# Tuning a nanobody against an anti-sigma regulatory factor

The target, an anti-sigma regulatory factor from Eubacteriales: MKSADTVSLCIPLKAEYVSVVRLTASGVASRAGFDIDSIEDIKVALSEVLGKIIENQPSIDRINIDFVLQGDGISVNIDIPESIPDLFNNEEDKFALAIIKSLMDDMEMIRQDHIVITMVKKLGKAV

The starting nanobody (VHH): QVQLQESGGGLVQPGGSLRLSCAASGFTFGLHPMSWVRQAPGKGLEVVSDITTNGSTTYYADSVRGRFTISRDNAKNTLYLQMNSLKPEDTAVYYCAKRKIGIEGLDYGYRGPGTQVTVSS

Computed backbone of the complex, before any changes:
Amino acid sequence: MKSADTVSLCIPLKAEYVSVVRLTASGVASRAGFDIDSIEDIKVALSEVLGKIIENQPSIDRINIDFVLQGDGISVNIDIPESIPDLFNNEEDKFALAIIKSLMDDMEMIRQDHIVITMVKKLGKAV
Amino acid sequence: QVQLQESGGGLVQPGGSLRLSCAASGFTFGLHPMSWVRQAPGKGLEVVSDITTNGSTTYYADSVRGRFTISRDNAKNTLYLQMNSLKPEDTAVYYCAKRKIGIEGLDYGYRGPGTQVTVSS
Repeated sequence: MKSADTVSLCIPLKAEYVSVVRLTASGVASRAGFDIDSIEDIKVALSEVLGKIIENQPSIDRINIDFVLQGDGISVNIDIPESIPDLFNNEEDKFALAIIKSLMDDMEMIRQDHIVITMVKKLGKAV
Repeated sequence: QVQLQESGGGLVQPGGSLRLSCAASGFTFGLHPMSWVRQAPGKGLEVVSDITTNGSTTYYADSVRGRFTISRDNAKNTLYLQMNSLKPEDTAVYYCAKRKIGIEGLDYGYRGPGTQVTVSS
């Protein structure tokens, strides 16, 4: 019935632009009907992922982030067109990974000569 | 629960074409990236192609780049692989996969039973 809506960002891969991603996430998730706690979960998960990407100092200077709204959920898709062998594959990233998985309903990663990270949050889960 | 069902495999001569399909159910297909992976006789799993949630970005193994095209139809919950200029080396069982993060490397998470592609004279 309803086609997916996508909001796309292309931003400099720098810590000062993480706030732009968080504000966009807040607006998109609010539009999708997420409550304040869920919006904060999404924003914290984004901060953890982007922080770890920046810490790995990839050679790219920009990053693409797609917010996809479909059905009763949102997915945040982070596409890095280069290999980062250590990202979420070392002891230092274990806590960040655990935090992200506790906040989001699903986390998926394609890891080849490129990286695609997808985090999913579902609407309407009673607590 | 996640269900994936591949189809479209078969026997084809070198230089031929096949189109694989994967029907997905049990999850919101359009929220997830998808992959095609294959396993040749006596070999491990090889990632053939990846596609992002909305199809905006696609990735291909060097061995198939320029010959294979991944696509998806999120309205029909279906993933596709168009395989052209097939070679005997493409002989494998092809799997549709919804991948998840693993600690020791790629974890293919959920995949279907696969469809056999055989390229032989």

The site consists mainly of target strands, bordered by a helix and loops. It mixes nonpolar side chains (V68, L97, I110, V120) with polar and charged ones (S75, N77, K101, D106, E108). Initially, the binder's CDR1 lies across the strands, CDR2 sits near target V116 and H114, and CDR3 reaches toward the helix.

All structures and binding effects described here are computed predictions rather than measurements. Numbering runs sequentially along each chain, without an antibody scheme. Each mutant is built from and compared with the reference, meaning the best design so far.

## 1. T53Y and I101M

The T53Y/I101M mutant looks like a wash in the predictions. In CDR2, T53 only grazes the target, whereas tyrosine hydrogen-bonds to target D66 and rests against V68 and N77. In CDR3, methionine keeps isoleucine's contacts with target L97, M107 and M109, trading E108 for F88. Neither substitution is kept.

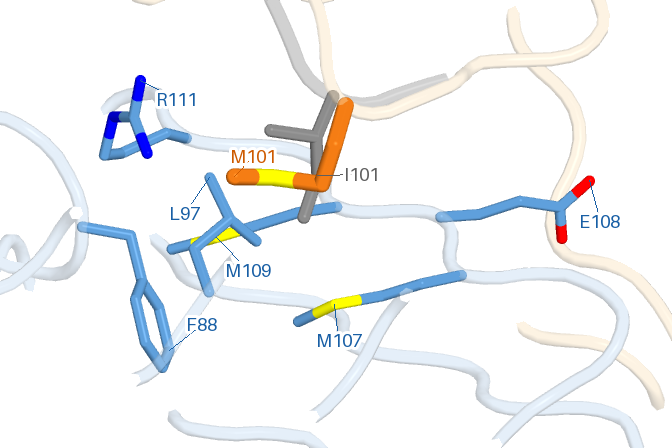
I101M near target F88, L97 and M107, with the old side chain gray, the new one orange and target residues blue. Dashes in these pictures mark polar contacts in a single prediction; the discussion ignores those that don't recur across predictions.

## 2. T53N and S56R

Variant T53N/S56R has a predicted affinity similar to the reference's. Binder N53 hydrogen-bonds to target S75 and N77. Binder position 56, previously just brushing target D66, now forms a salt bridge with it and a hydrogen bond to S8. These exposed bonds may only repay the cost of displacing water, and the reference stands.

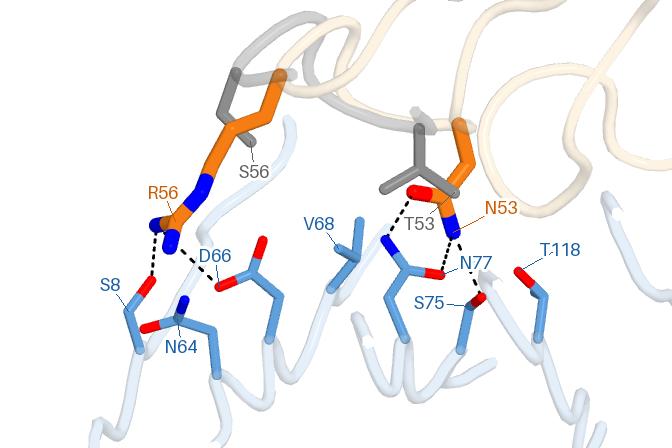
T53N and S56R with target S8, D66, S75 and N77.

## 3. T53R

T53R is worth a look, because it greatly impairs predicted binding. Threonine sits lightly beside target V68, S75, N77 and T118, but the arginine mutant cannot be placed reliably. Since tyrosine is tolerated in mutant 1, charge is a likelier problem than bulk alone.

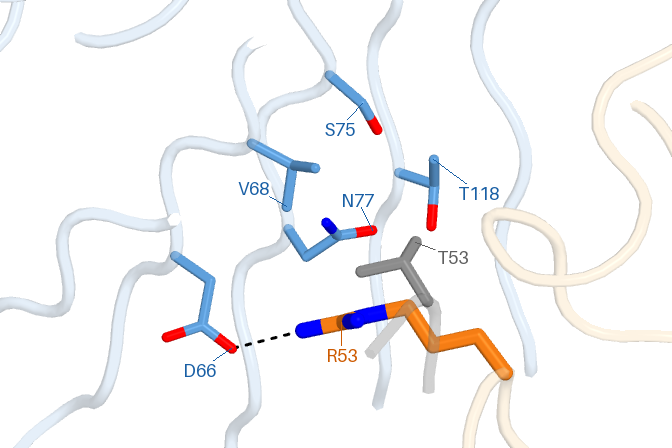
T53R with target V68, S75, N77 and T118.

## 4. L31H and H32Y

Bottom line on L31H/H32Y: much poorer predicted binding. In the reference's CDR1, L31 nestles among target V68, I74 and V120, while H32 hydrogen-bonds to target E108. The mutant has no dependable binding geometry, and either substitution could be responsible.

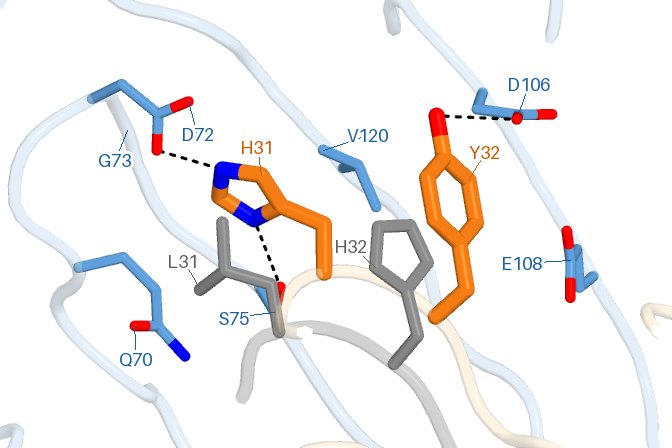
L31H and H32Y with target Q70, S75, E108 and V120.

## 5. K100Y

Against the reference, K100Y is predicted to leave binding about the same. The CDR3 lysine skims target M107, E108 and M109, and tyrosine is similarly detached beside target K101, M107 and E108. Although binder D50 gains a hydrogen bond to target Q112, the substitution is not kept.

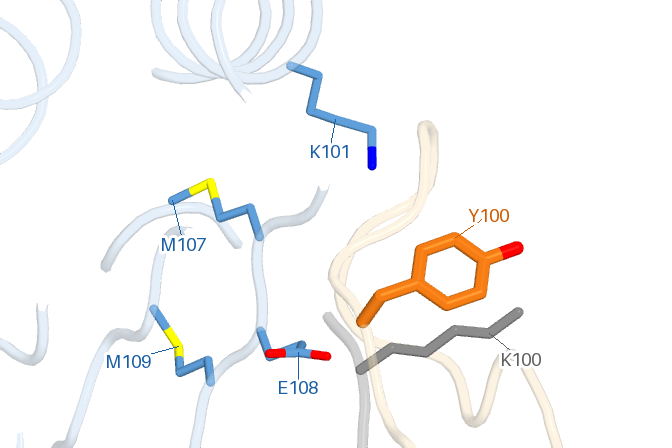
K100Y with target K101, M107 and E108.

## 6. G30E and T53L

For the G30E/T53L variant, we'd expect binding to be far weaker than the reference's. Both original residues lie loosely against target V68, and no trustworthy complex emerges once they change. Glutamate restricts the CDR1 backbone more than glycine, and leucine removes a hydroxyl from CDR2, but their effects cannot be separated.

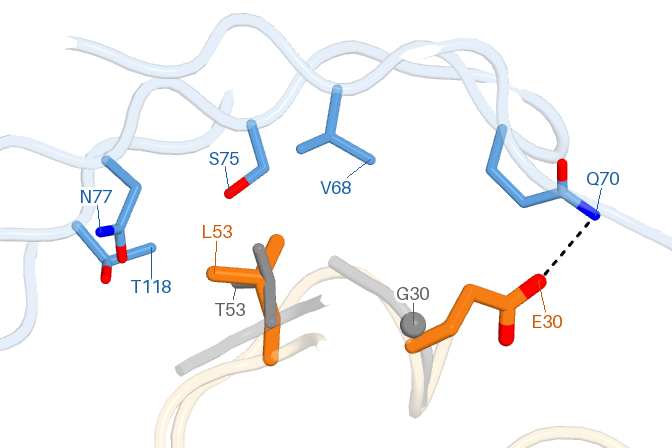
G30E and T53L with target V68, Q70, S75 and N77.

## 7. S35F and D50T

Honestly, the S35F/D50T mutant looks like a large step backward in the model. Binder S35 originally grazes target I110, while binder D50 leans on I110 and hydrogen-bonds to target H114. The mutant's placement is uncertain, so crowding by phenylalanine and loss of the aspartate's bond remain guesses.

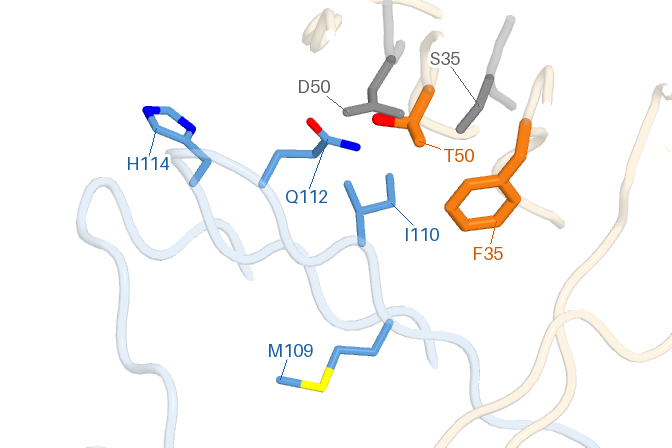
S35F and D50T with target I110, Q112 and H114.

## 8. P33I and T53N

Variant P33I/T53N has higher predicted affinity than the reference. In CDR1, isoleucine retains proline's contacts with target I110 and T118, extends to E108 and M109, and makes a backbone hydrogen bond to E108. Unlike proline, it has a backbone NH to donate.

Binder N53 replaces threonine's glancing contact with hydrogen bonds to target S75 and N77. Neither substitution is tested alone, so credit goes to the pair, and both enter the new reference.

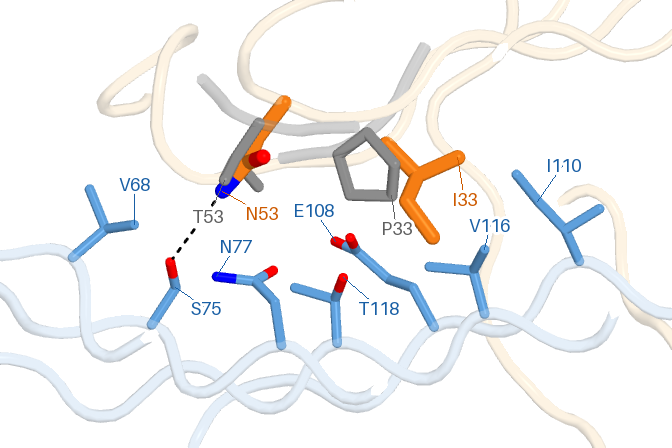
P33I and T53N with target S75, N77, E108 and I110.

## 9. T52Y

T52Y deserves a look, because it impairs modelled binding. Tyrosine keeps this CDR2 threonine's contact with target V116, reaches N77 and hydrogen-bonds to D79. However, binder T28, L31 and I33 lose contact with target Q70, V68 and M109, respectively. Despite some gains elsewhere, the larger ring may shift how CDR1 sits.

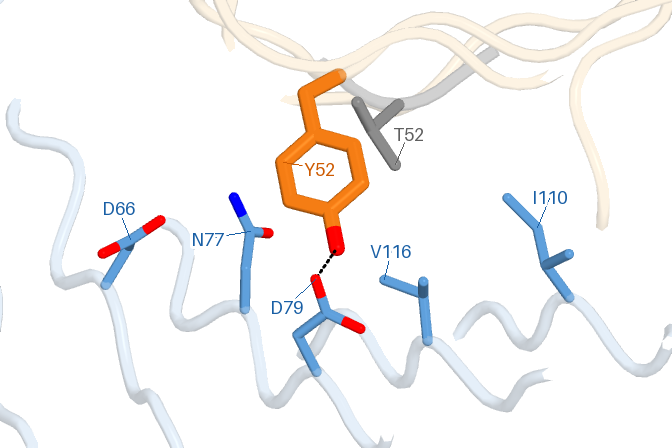
T52Y with target N77, D79 and V116.

## 10. I33A and G102S

The bottom line on I33A/G102S is far poorer computed binding, with no reliable complex. Alanine lacks most of the side chain that binder I33 lays against target I110 and T118. Serine replaces a flexible CDR3 glycine that skirts target L97 and K101. Either change could matter.

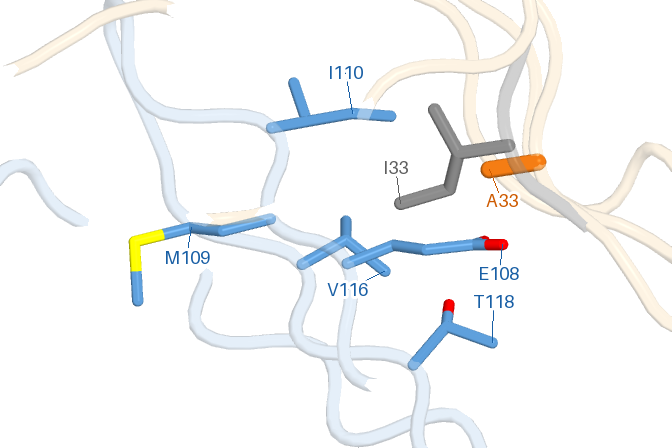
I33A with target E108, M109, I110 and T118.

## 11. L31Y and I33Y

Against the reference, L31Y/I33Y is predicted to make a much poorer binder. Both original aliphatic side chains fit against the target's strands, L31 by target V68 and V120, and I33 by target I110 and T118. Aromatic rings may be too bulky, though there is no credible mutant geometry to confirm this.

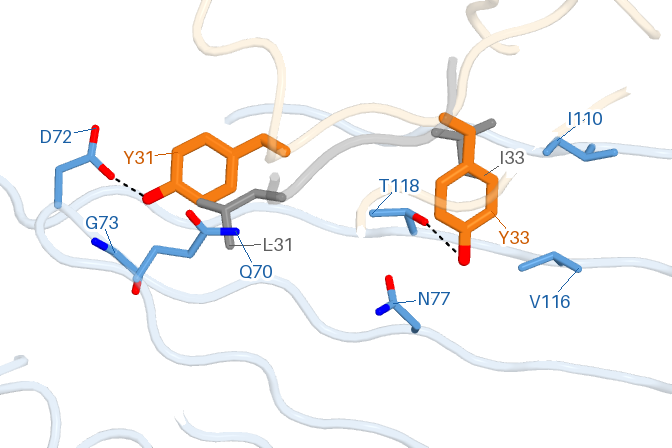
L31Y and I33Y with target Q70, G73, I110 and T118.

## 12. R99K

For the R99K variant, we'd expect binding on par with the reference's. Both side chains are positive, and at this CDR3 position both merely brush target E108 and M109. Binder T28 and L31 lose contact with target Q70 and V68 at little apparent cost. Arginine stays.

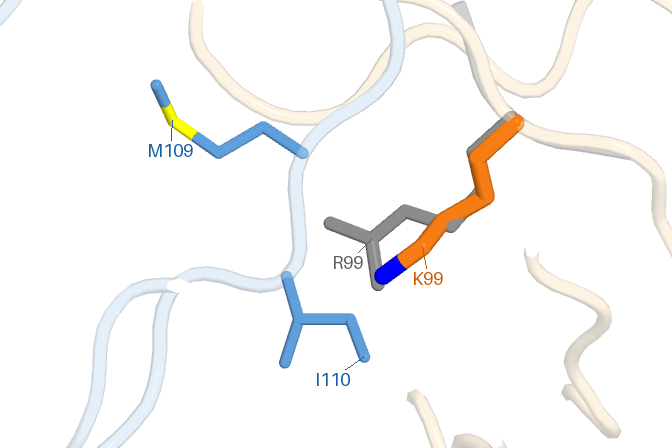
R99K with target M109 and I110.

## 13. K100Q

The K100Q mutant looks like a large improvement in the predictions. Where lysine hardly reaches target M107, glutamine hydrogen-bonds to target K101 and D106, and binder I103 settles against that K101. A neutral amide can both donate and accept hydrogen bonds, which suits these oppositely charged partners. K100Y also removes the charge, without benefit on an earlier reference, so glutamine's shape and bonding probably matter. K100Q is carried forward.

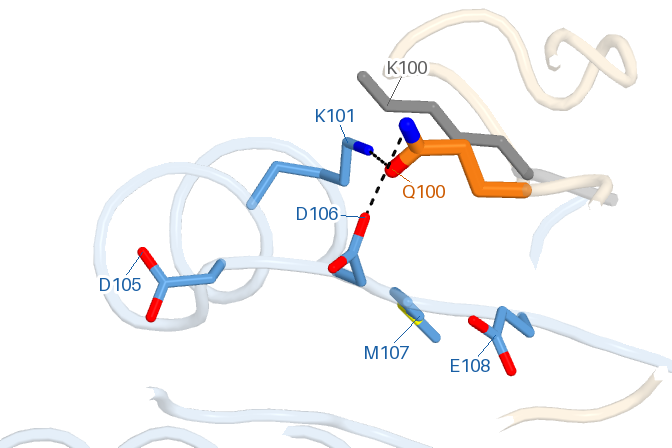
K100Q with target K101, D106 and M107.

## 14. T52S

Variant T52S has higher computed affinity than the reference. Threonine rests on target V116, while serine only skims it and I110. Binder I103 gains contact with target L97, and binder N53 loses its bond to target S75. Dropping a methyl group may let the binder settle better, but the contacts do not clearly explain the gain. T52S joins the reference.

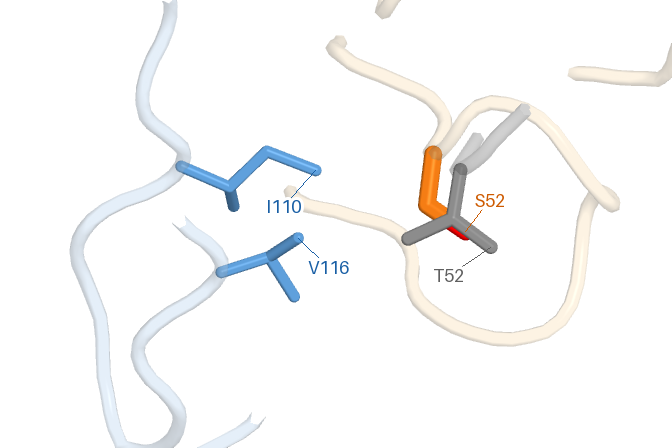
T52S with target I110 and V116.

## 15. S52G and Y59F

S52G/Y59F is worth a look, because it sharply impairs predicted binding. Glycine gives up serine's light contacts, while phenylalanine extends tyrosine's packing from target Q112 to I110, H114 and V116. Some polar contacts appear elsewhere, but binder Q100 loses its bond to target K101, and binder I103 leaves target L97. A CDR2 change may thus unsettle CDR3, though neither substitution can be singled out.

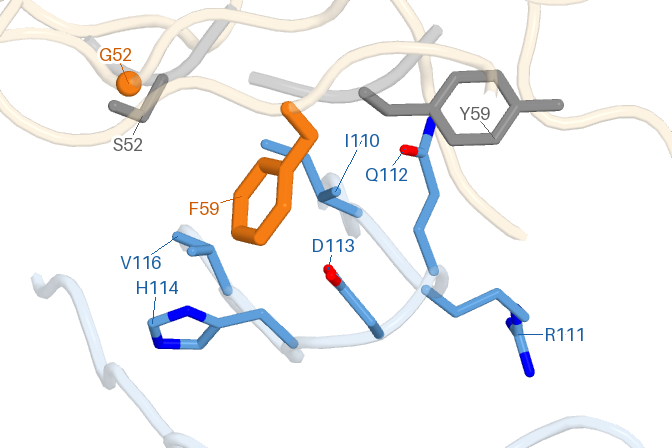
S52G and Y59F with target I110, Q112, H114 and V116.

## 16. L31H

Bottom line on L31H: much poorer modelled binding. Leucine contacts target V68, Q70, G73, I74, S75 and V120. With histidine, the binder adopts a different orientation and H31 hydrogen-bonds to target E40, outside the site. The original patch seems to prefer an aliphatic side chain to a polar ring, consistent with mutants 4 and 11.

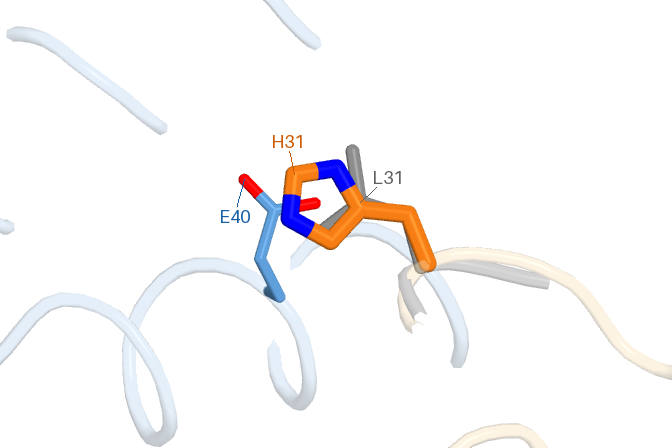
L31H with target E40, with the old binder overlaid on the new pose.

## The final design

The best design is mutant 14, which carries P33I, T52S, T53N and K100Q. It is predicted to bind far better than the starting nanobody, and its interface is modelled with confidence.

Its sequence: QVQLQESGGGLVQPGGSLRLSCAASGFTFGLHIMSWVRQAPGKGLEVVSDISNNGSTTYYADSVRGRFTISRDNAKNTLYLQMNSLKPEDTAVYYCAKRQIGIEGLDYGYRGPGTQVTVSS

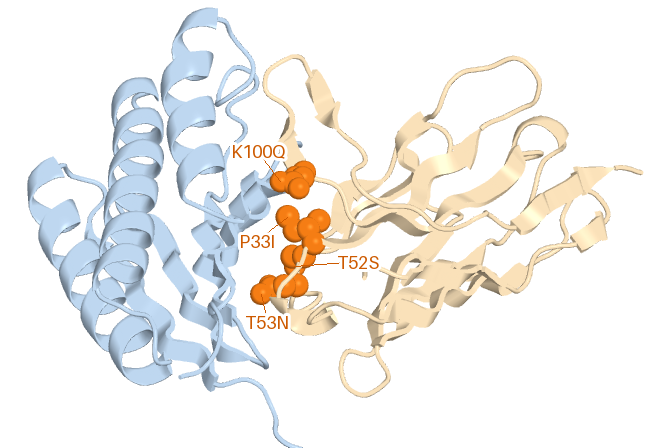
The final complex, with the target pale blue, the binder pale orange and side chains that differ from the start as orange spheres.

## What this target wants

In CDR1, the predictions favor aliphatic side chains against the target's strands: L31 by target V68 and V120, and I33 by target I110 and T118. Between them, binder H32 hydrogen-bonds to target E108.

In CDR2, they favor a small serine at 52 and a neutral polar residue at 53, where asparagine, adopted together with I33, bonds to target N77.

In CDR3, the clearest preference is glutamine at 100, bridging target K101 and D106. Binder I101 and I103 supply nonpolar packing around target L97, while binder K98 and E104 form salt bridges with target D106 and K94, respectively. Positions 98, 103 and 104 remain untested.

The predictions argue against histidine at 31, tyrosine at 52 and arginine at 53. They also disfavor L31Y/I33Y, I33A/G102S, G30E/T53L, S35F/D50T and S52G/Y59F, though only as pairs. Extra local contacts often bring no predicted gain, so judge each substitution by how the whole interface responds.